# Substitutions in a minibinder against the C2 domain of human cytosolic phospholipase A2 zeta

Target sequence: EKRGPLWRHWRRETYPYYDLQVKVLRATNIRGTDLLSKADCYVQLWLPTASPSPAQTRIVANCSDPEWNETFHYQIHGAVKNVLELTLYDKDILGSDQLSLLLFDLRSLKCGQPHKHTF

Starting binder sequence: GLYVAFDPEPFGALPRFLAASPEEKAKKKKIFRKFIPHLKRMVRIYQRMIPKGADDAELRDELIEALKALIEEKKEAIA

Here is the predicted structure of the unmutated complex.
Amino acid sequence: EKRGPLWRHWRRETYPYYDLQVKVLRATNIRGTDLLSKADCYVQLWLPTASPSPAQTRIVANCSDPEWNETFHYQIHGAVKNVLELTLYDKDILGSDQLSLLLFDLRSLKCGQPHKHTF
Amino acid sequence: GLYVAFDPEPFGALPRFLAASPEEKAKKKKIFRKFIPHLKRMVRIYQRMIPKGADDAELRDELIEALKALIEEKKEAIA
Repeated sequence: EKRGPLWRHWRRETYPYYDLQVKVLRATNIRGTDLLSKADCYVQLWLPTASPSPAQTRIVANCSDPEWNETFHYQIHGAVKNVLELTLYDKDILGSDQLSLLLFDLRSLKCGQPHKHTF
Repeated sequence: GLYVAFDPEPFGALPRFLAASPEEKAKKKKIFRKFIPHLKRMVRIYQRMIPKGADDAELRDELIEALKALIEEKKEAIA
């Protein structure tokens, strides 16, 4: 079992904390819940192994191709499984409708190598 | 589609983290004490979650184990 007690005792140089910047760039072809108006989109980020609370982008109103270009910072532990949850929402008057739930396993990232991903 | 950029870099203050002053260490212990209840709450939330399929069930179980490991790490850092 690769997750046994031995990996908890690795030296800190073997299991460093990483600074991770997550930049939510844009979305395309977003369809709102109403045929007569476009979505008011925002993205919620949830990384429970690194932060006690979720974060979100600003809302881009009435747009099917929103651009946020917002950066979120995390300090993540490289020895544990970190999965970033990204949720795309359409904001309306009484609440928000979830459009997509997207998962990204941060273990695929390599330190010092920026990575752009399209969901 | 949704476009996202990831930029993972080594934590630049890692050596200073290890050699931090008593004040800095006490500040980090305070943060860790606050973070542990959150991690425990997340474990309970995921334990109650009903997965939609086998892949989601495996991911949920892996996240639960990761959260438990982080709880133990933070407890050791406080001790």

The site on this C2 domain comprised the strands spanning Y17 to T28 and H115 to F119, neighboring strands, loops around P48 and K81, and helical residues including W10. The 79-residue binder had an N-terminal strand and three helices. All structures and binding effects were computed, not measured. Each step began from the running best, and only improvements were carried forward.

## The strand and third helix

Step 1 changed F to Y at position 6, E to N at position 9 and E to D at position 76. The start had no reliably modelled complex from which to read contacts. Together, the substitutions produced a predicted loss in binding. The variant could not be placed reliably either, leaving the loss unexplained.

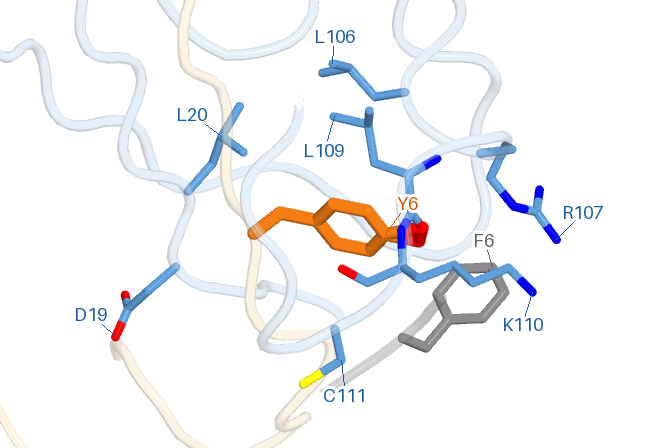
F to Y at position 6, with the old binder overlaid on the new pose, the old side chain gray, the new one orange, and target D19, L20, L106, R107, L109, K110 and C111 blue. In every panel, a dashed line is a polar contact in that particular model; the description keeps to bonds found in a majority of the models.

Step 2 changed A to F at position 69, in the third helix, where the alanine's contacts were unknown. The variant gained greatly in predicted affinity and became the running best. The ring lay against target H77 and V80, probably supplying a hydrophobic anchor that alanine was too small to provide.

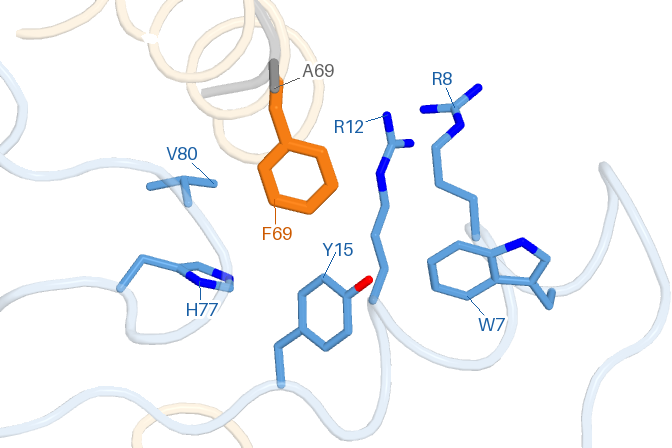
A to F at position 69, with target residues including H77 and V80.

Step 3 changed D to W at position 7, a strand residue whose backbone hydrogen-bonded to that of target Q21. The modelled complex was about as tight as the running best. Tryptophan kept that bond and touched target Q21, K23 and P114, while binder F6 left target H117.

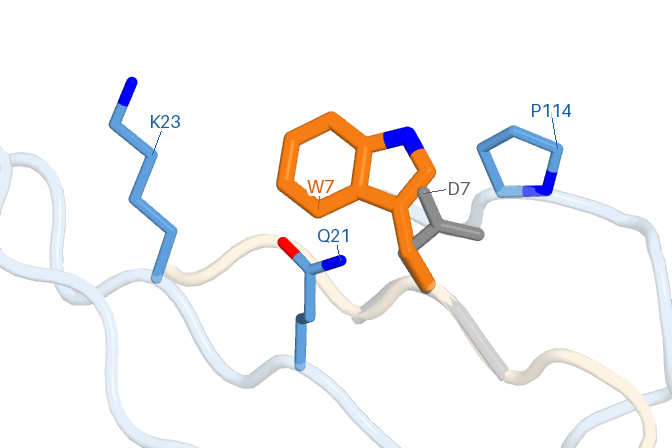
D to W at position 7, with target Q21, K23 and P114.

Step 4 combined D to W at position 7, P to L at position 8 and A to L at position 77. Binder D7 had paired with target Q21, the proline had touched target L20 and C111 and bonded to G112, and the alanine had no lasting partner. The trio was predicted to favor complex formation and was carried forward.

Binder L8 additionally reached target Y18, I76 and L109, binder W7 lay along target G112 to P114, and binder L77 met target W10. Since tryptophan alone had been neutral, hydrophobic packing by either or both leucines probably contributed.

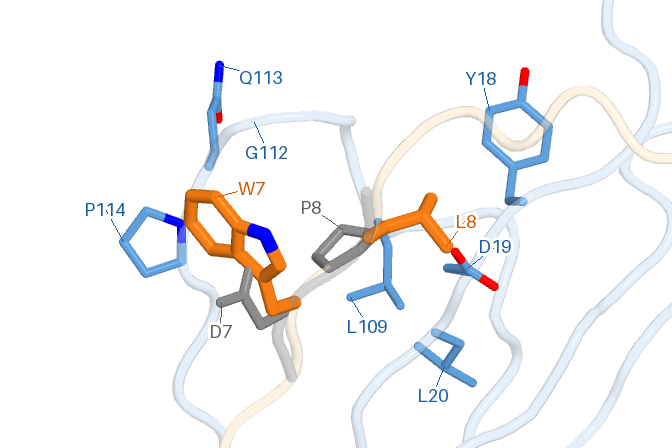
P to L at position 8 and D to W at position 7, with target residues including Y18, L20, L109 and P114.

## The helices and the target's loops

Step 5 changed F to Y at positions 35 and 69, and E to R at position 73. Binder F35 had touched target A50 to P52, binder F69 had touched target H77 and V80, and the glutamate had hydrogen-bonded to target Y17. The variant was predicted to bind far worse. Binder Y35 moved to target Y17, and positions 69 and 73 disengaged. The added hydroxyls or reversed charge could have been responsible.

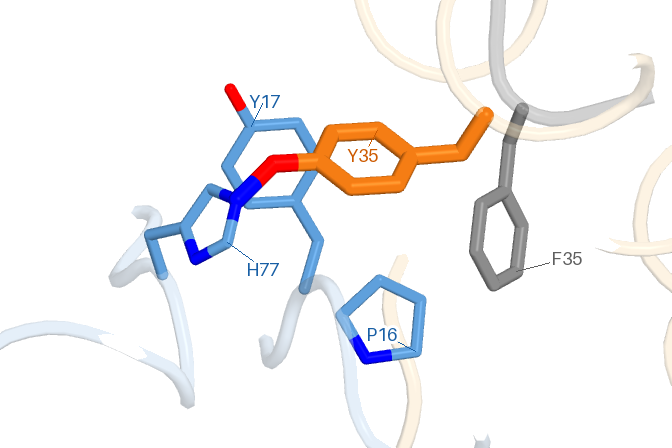
F to Y at position 35, with the old binder overlaid on the new pose beside target P16, Y17 and H77.

Step 6 changed L to W at position 39, in the second helix, where leucine had grazed target P48. Introduced into the running best, it produced a predicted loss in binding. Tryptophan hydrogen-bonded to the target P48 backbone, but binder H38 lost packing against target S51, and binder F6 against target L20. The bulk may have disturbed its neighbors.

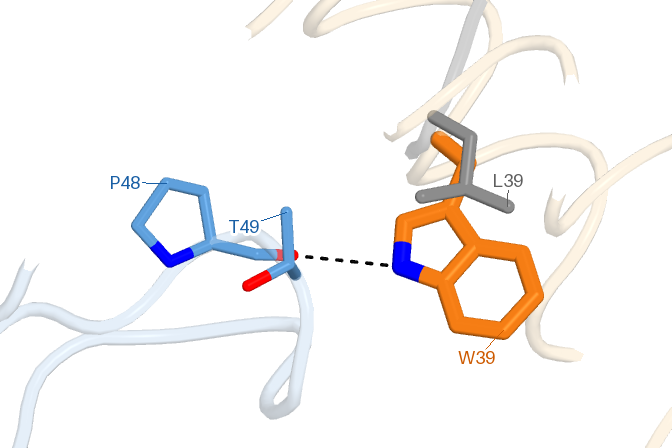
L to W at position 39, with target P48 and T49.

Step 7 changed L to V at position 39, E to K at position 62 and E to Q at position 73. These had respectively grazed target P48, formed a salt bridge with target K81 and bonded to target Y17. The variant lost much predicted affinity. All three positions disengaged and the binder shifted, possibly because lysine repelled target K81.

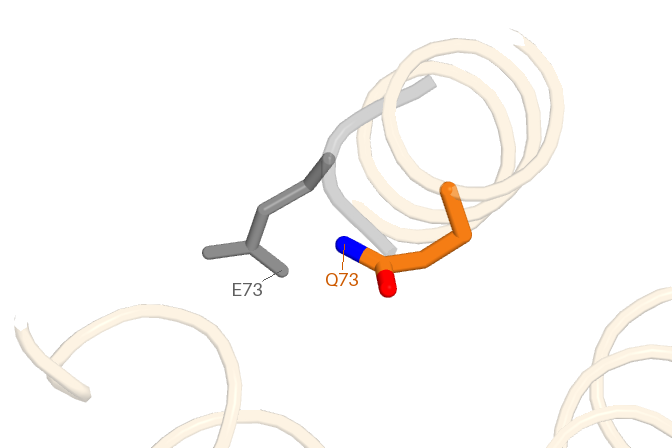
E to Q at position 73, with the old binder overlaid on the new pose and no target residue near enough to draw.

Step 8 changed Y to T at position 3, A to I at position 13 and H to L at position 38. On the target, tyrosine had touched L25, R26, T28 and T118, and alanine Y17. Histidine had nestled against target W46 and P52, hydrogen-bonding to the P48 and S51 backbone. The modelled complex was far less tight than the running best.

Threonine preserved the strand pairing and isoleucine still met target Y17, but leucine retained only target P52. Its side chain cannot hydrogen-bond, making it a plausible, unproven cause.

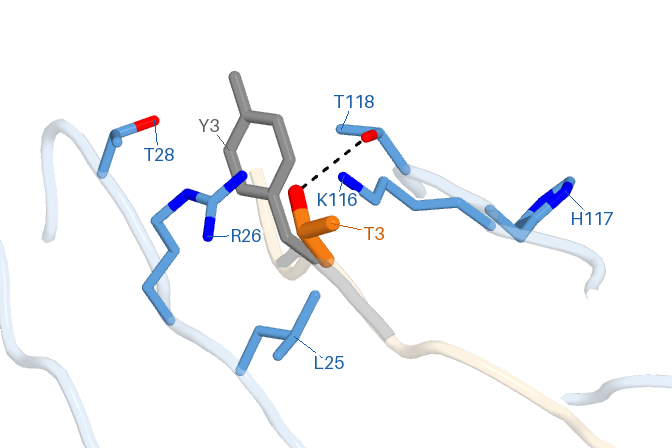
Y to T at position 3, with target residues including L25, R26, K116 and T118.

Step 9 changed F to E at position 35, replacing the ring on target A50 to P52. This was predicted to strongly disfavor complex formation. Glutamate found no lasting partner, and binder H38 lost target W46 and S51. The loop offers no complementary charge, and the ring probably both covered it and steadied the histidine.

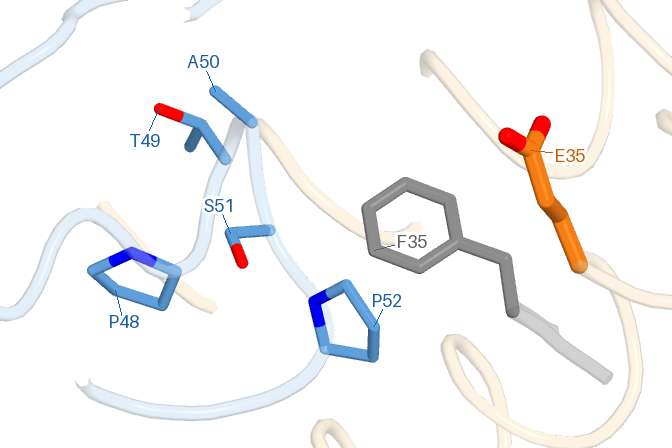
F to E at position 35, with target P48 to P52.

## Along the third helix and the paired strand

Step 10 changed E to L at position 72, which had no persistent target contact. The variant was predicted to bind about as well. Leucine also stayed unengaged, so its hydrophobicity presumably went unused.

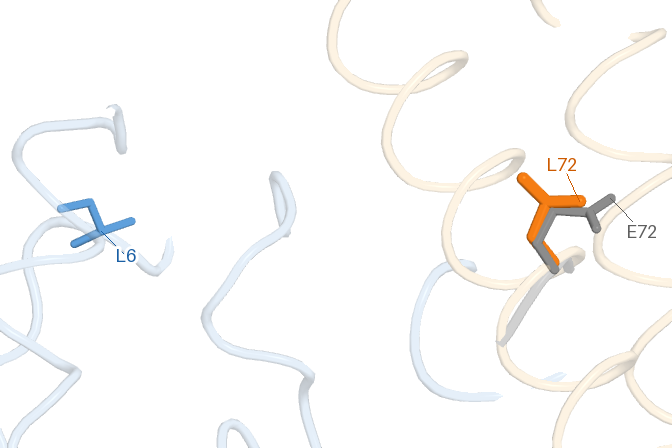
E to L at position 72, with target L6.

Step 11 changed W to I at position 7, where tryptophan had covered target G112 to P114. It produced no net change in predicted binding. Isoleucine packed only against target P114 but kept the backbone bond to Q21, which apparently mattered more.

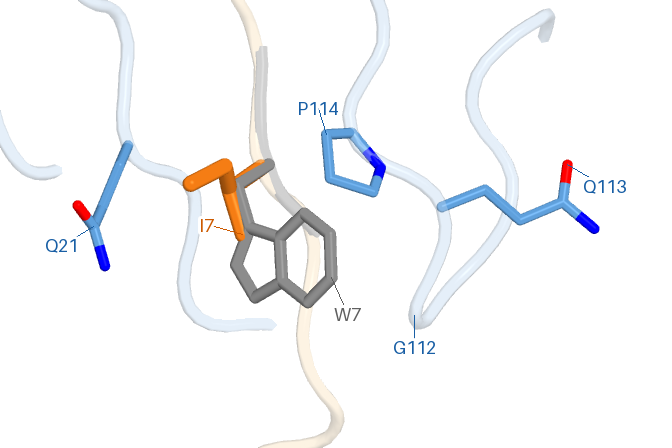
W to I at position 7, with target Q21, G112, Q113 and P114.

Step 12 changed E to D at position 62, shortening the salt-bridge partner of target K81. Predicted affinity fell sharply. The bridge vanished, the binder shifted, and packing against target Y17, S51 and P52 suffered. Because the charge was unchanged, glutamate's extra reach seemed essential.

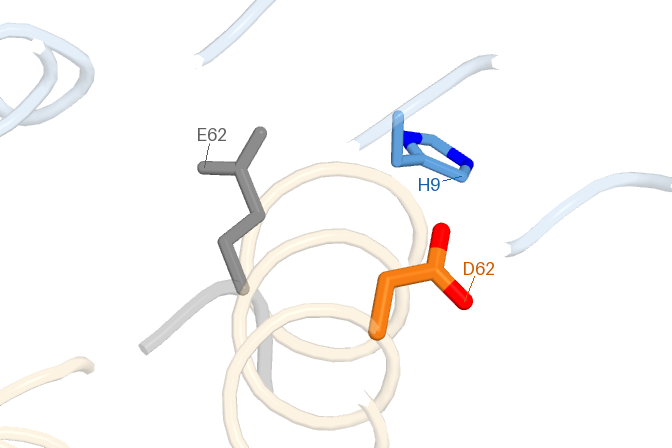
E to D at position 62, with the old binder overlaid on the new pose beside target H9.

Step 13 changed Y to E at position 3, whose ring had rested on target L25, R26, T28 and T118. The modelled complex was about as tight as the running best. Backbone pairing persisted, and salt bridges to target R26 and K116 may have compensated for the ring.

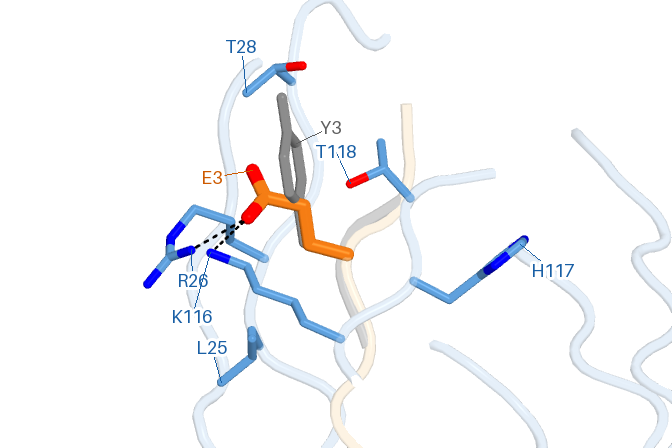
Y to E at position 3, with target residues including L25, R26, K116 and T118.

## Around target Y17 and D19

Step 14 changed F to S at position 11, in the loop after the strand, where phenylalanine had touched target Y17, Y18, D19 and Q75. The substitution was predicted to favor complex formation and joined the running best. Serine kept the backbone bond to target Y17 and the packing on Y17 and Y18. Although some contacts lapsed, binder L14 gained target P16 and Y17, and binder L70 gained target V80. The smaller residue may have let the helices settle better.

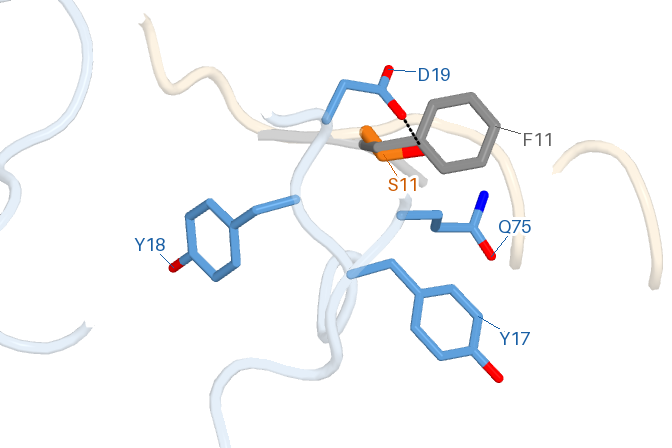
F to S at position 11, with target Y17, Y18, D19 and Q75.

Step 15 changed W to G at position 7, removing the side chain from target G112 to P114. The variant was predicted to bind about as well. The backbone bond to target Q21 survived and binder S11 bonded to target Q75, again suggesting that tryptophan was dispensable.

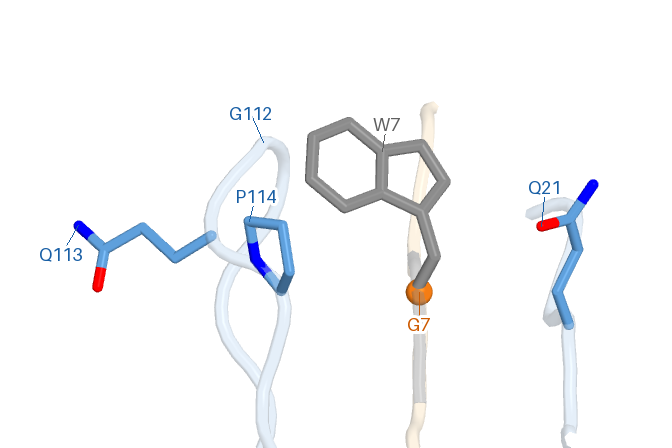
W to G at position 7, with target Q21, G112, Q113 and P114.

Step 16 changed L to P at position 14, L to A at position 59 and E to D at position 73. Binder L14 had touched target P16 and Y17, binder L59 had brushed target K81, V83 and L103, and the glutamate had engaged target W10 and Y17. Together they produced a large predicted loss in binding. Proline only grazed target Y15, alanine disengaged, and aspartate kept just the hydrogen bond to target Y17. Lost packing or distortion of the first helix by proline could explain this.

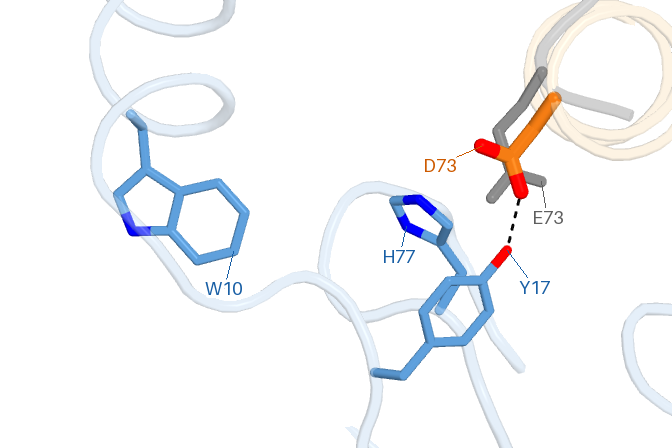
E to D at position 73, with target W10, Y17 and H77.

Step 17 changed E to Q at position 9, E to K at position 62 and E to L at position 72. Binder E9 had paired through its backbone with the like-charged target D19, binder E62 had bridged to target K81, and binder E72 had been free. The variant lost much predicted affinity. Glutamine kept the pairing and leucine stayed free, while lysine sat beside target K81 and binder L14 left target P16 and Y17. Trading the salt bridge for repulsion was the likeliest cause, consistent with step 12.

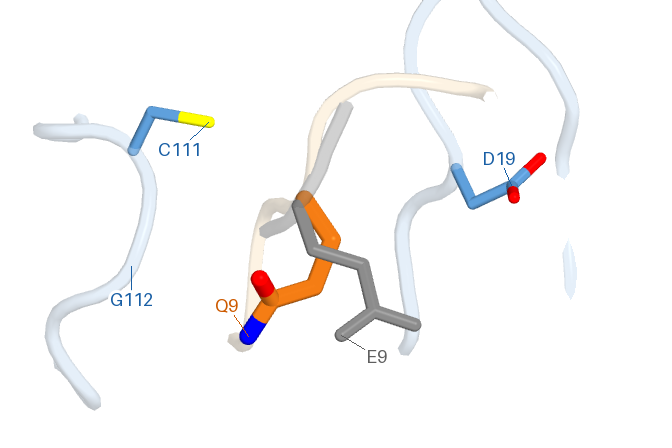
E to Q at position 9, with target D19, C111 and G112.

## The whole interface

The best design came from step 14 and was predicted to bind far better than the start. It carried D to W at position 7, P to L at position 8, F to S at position 11, A to F at position 69 and A to L at position 77.

Final sequence: GLYVAFWLEPSGALPRFLAASPEEKAKKKKIFRKFIPHLKRMVRIYQRMIPKGADDAELRDELIEALKFLIEEKKELIA

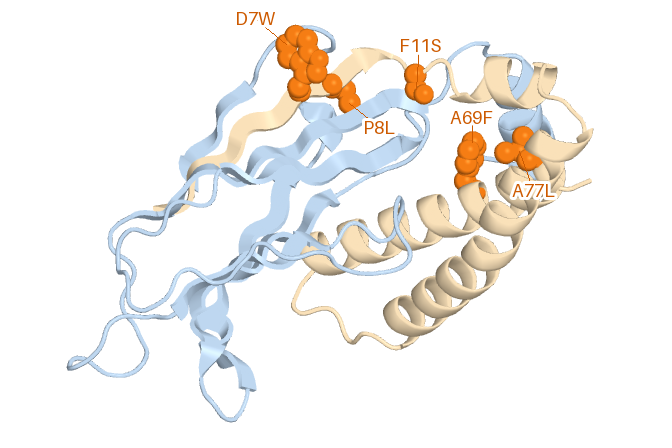
The final complex, with the target pale blue, the binder pale orange and side chains that differ from the start as orange spheres.

The predictions favored a binder strand paired through its backbone with the target's strands, with hydrophobic side chains at binder positions 2, 6 and 8. Position 7 tolerated varied residues, position 3 accepted tyrosine or glutamate, and position 11 preferred small serine to phenylalanine.

On the helices, they favored phenylalanine at position 69 against target H77 and V80, phenylalanine at position 35 over target A50 to P52, and glutamate at position 62 reaching target K81. Combined substitutions also suggested keeping the hydrogen-bonding binder H38 and E73. The predictions argued against shortening or reversing the acid at position 62, an acid at position 35, tryptophan's bulk at position 39 and, less certainly, proline at position 14.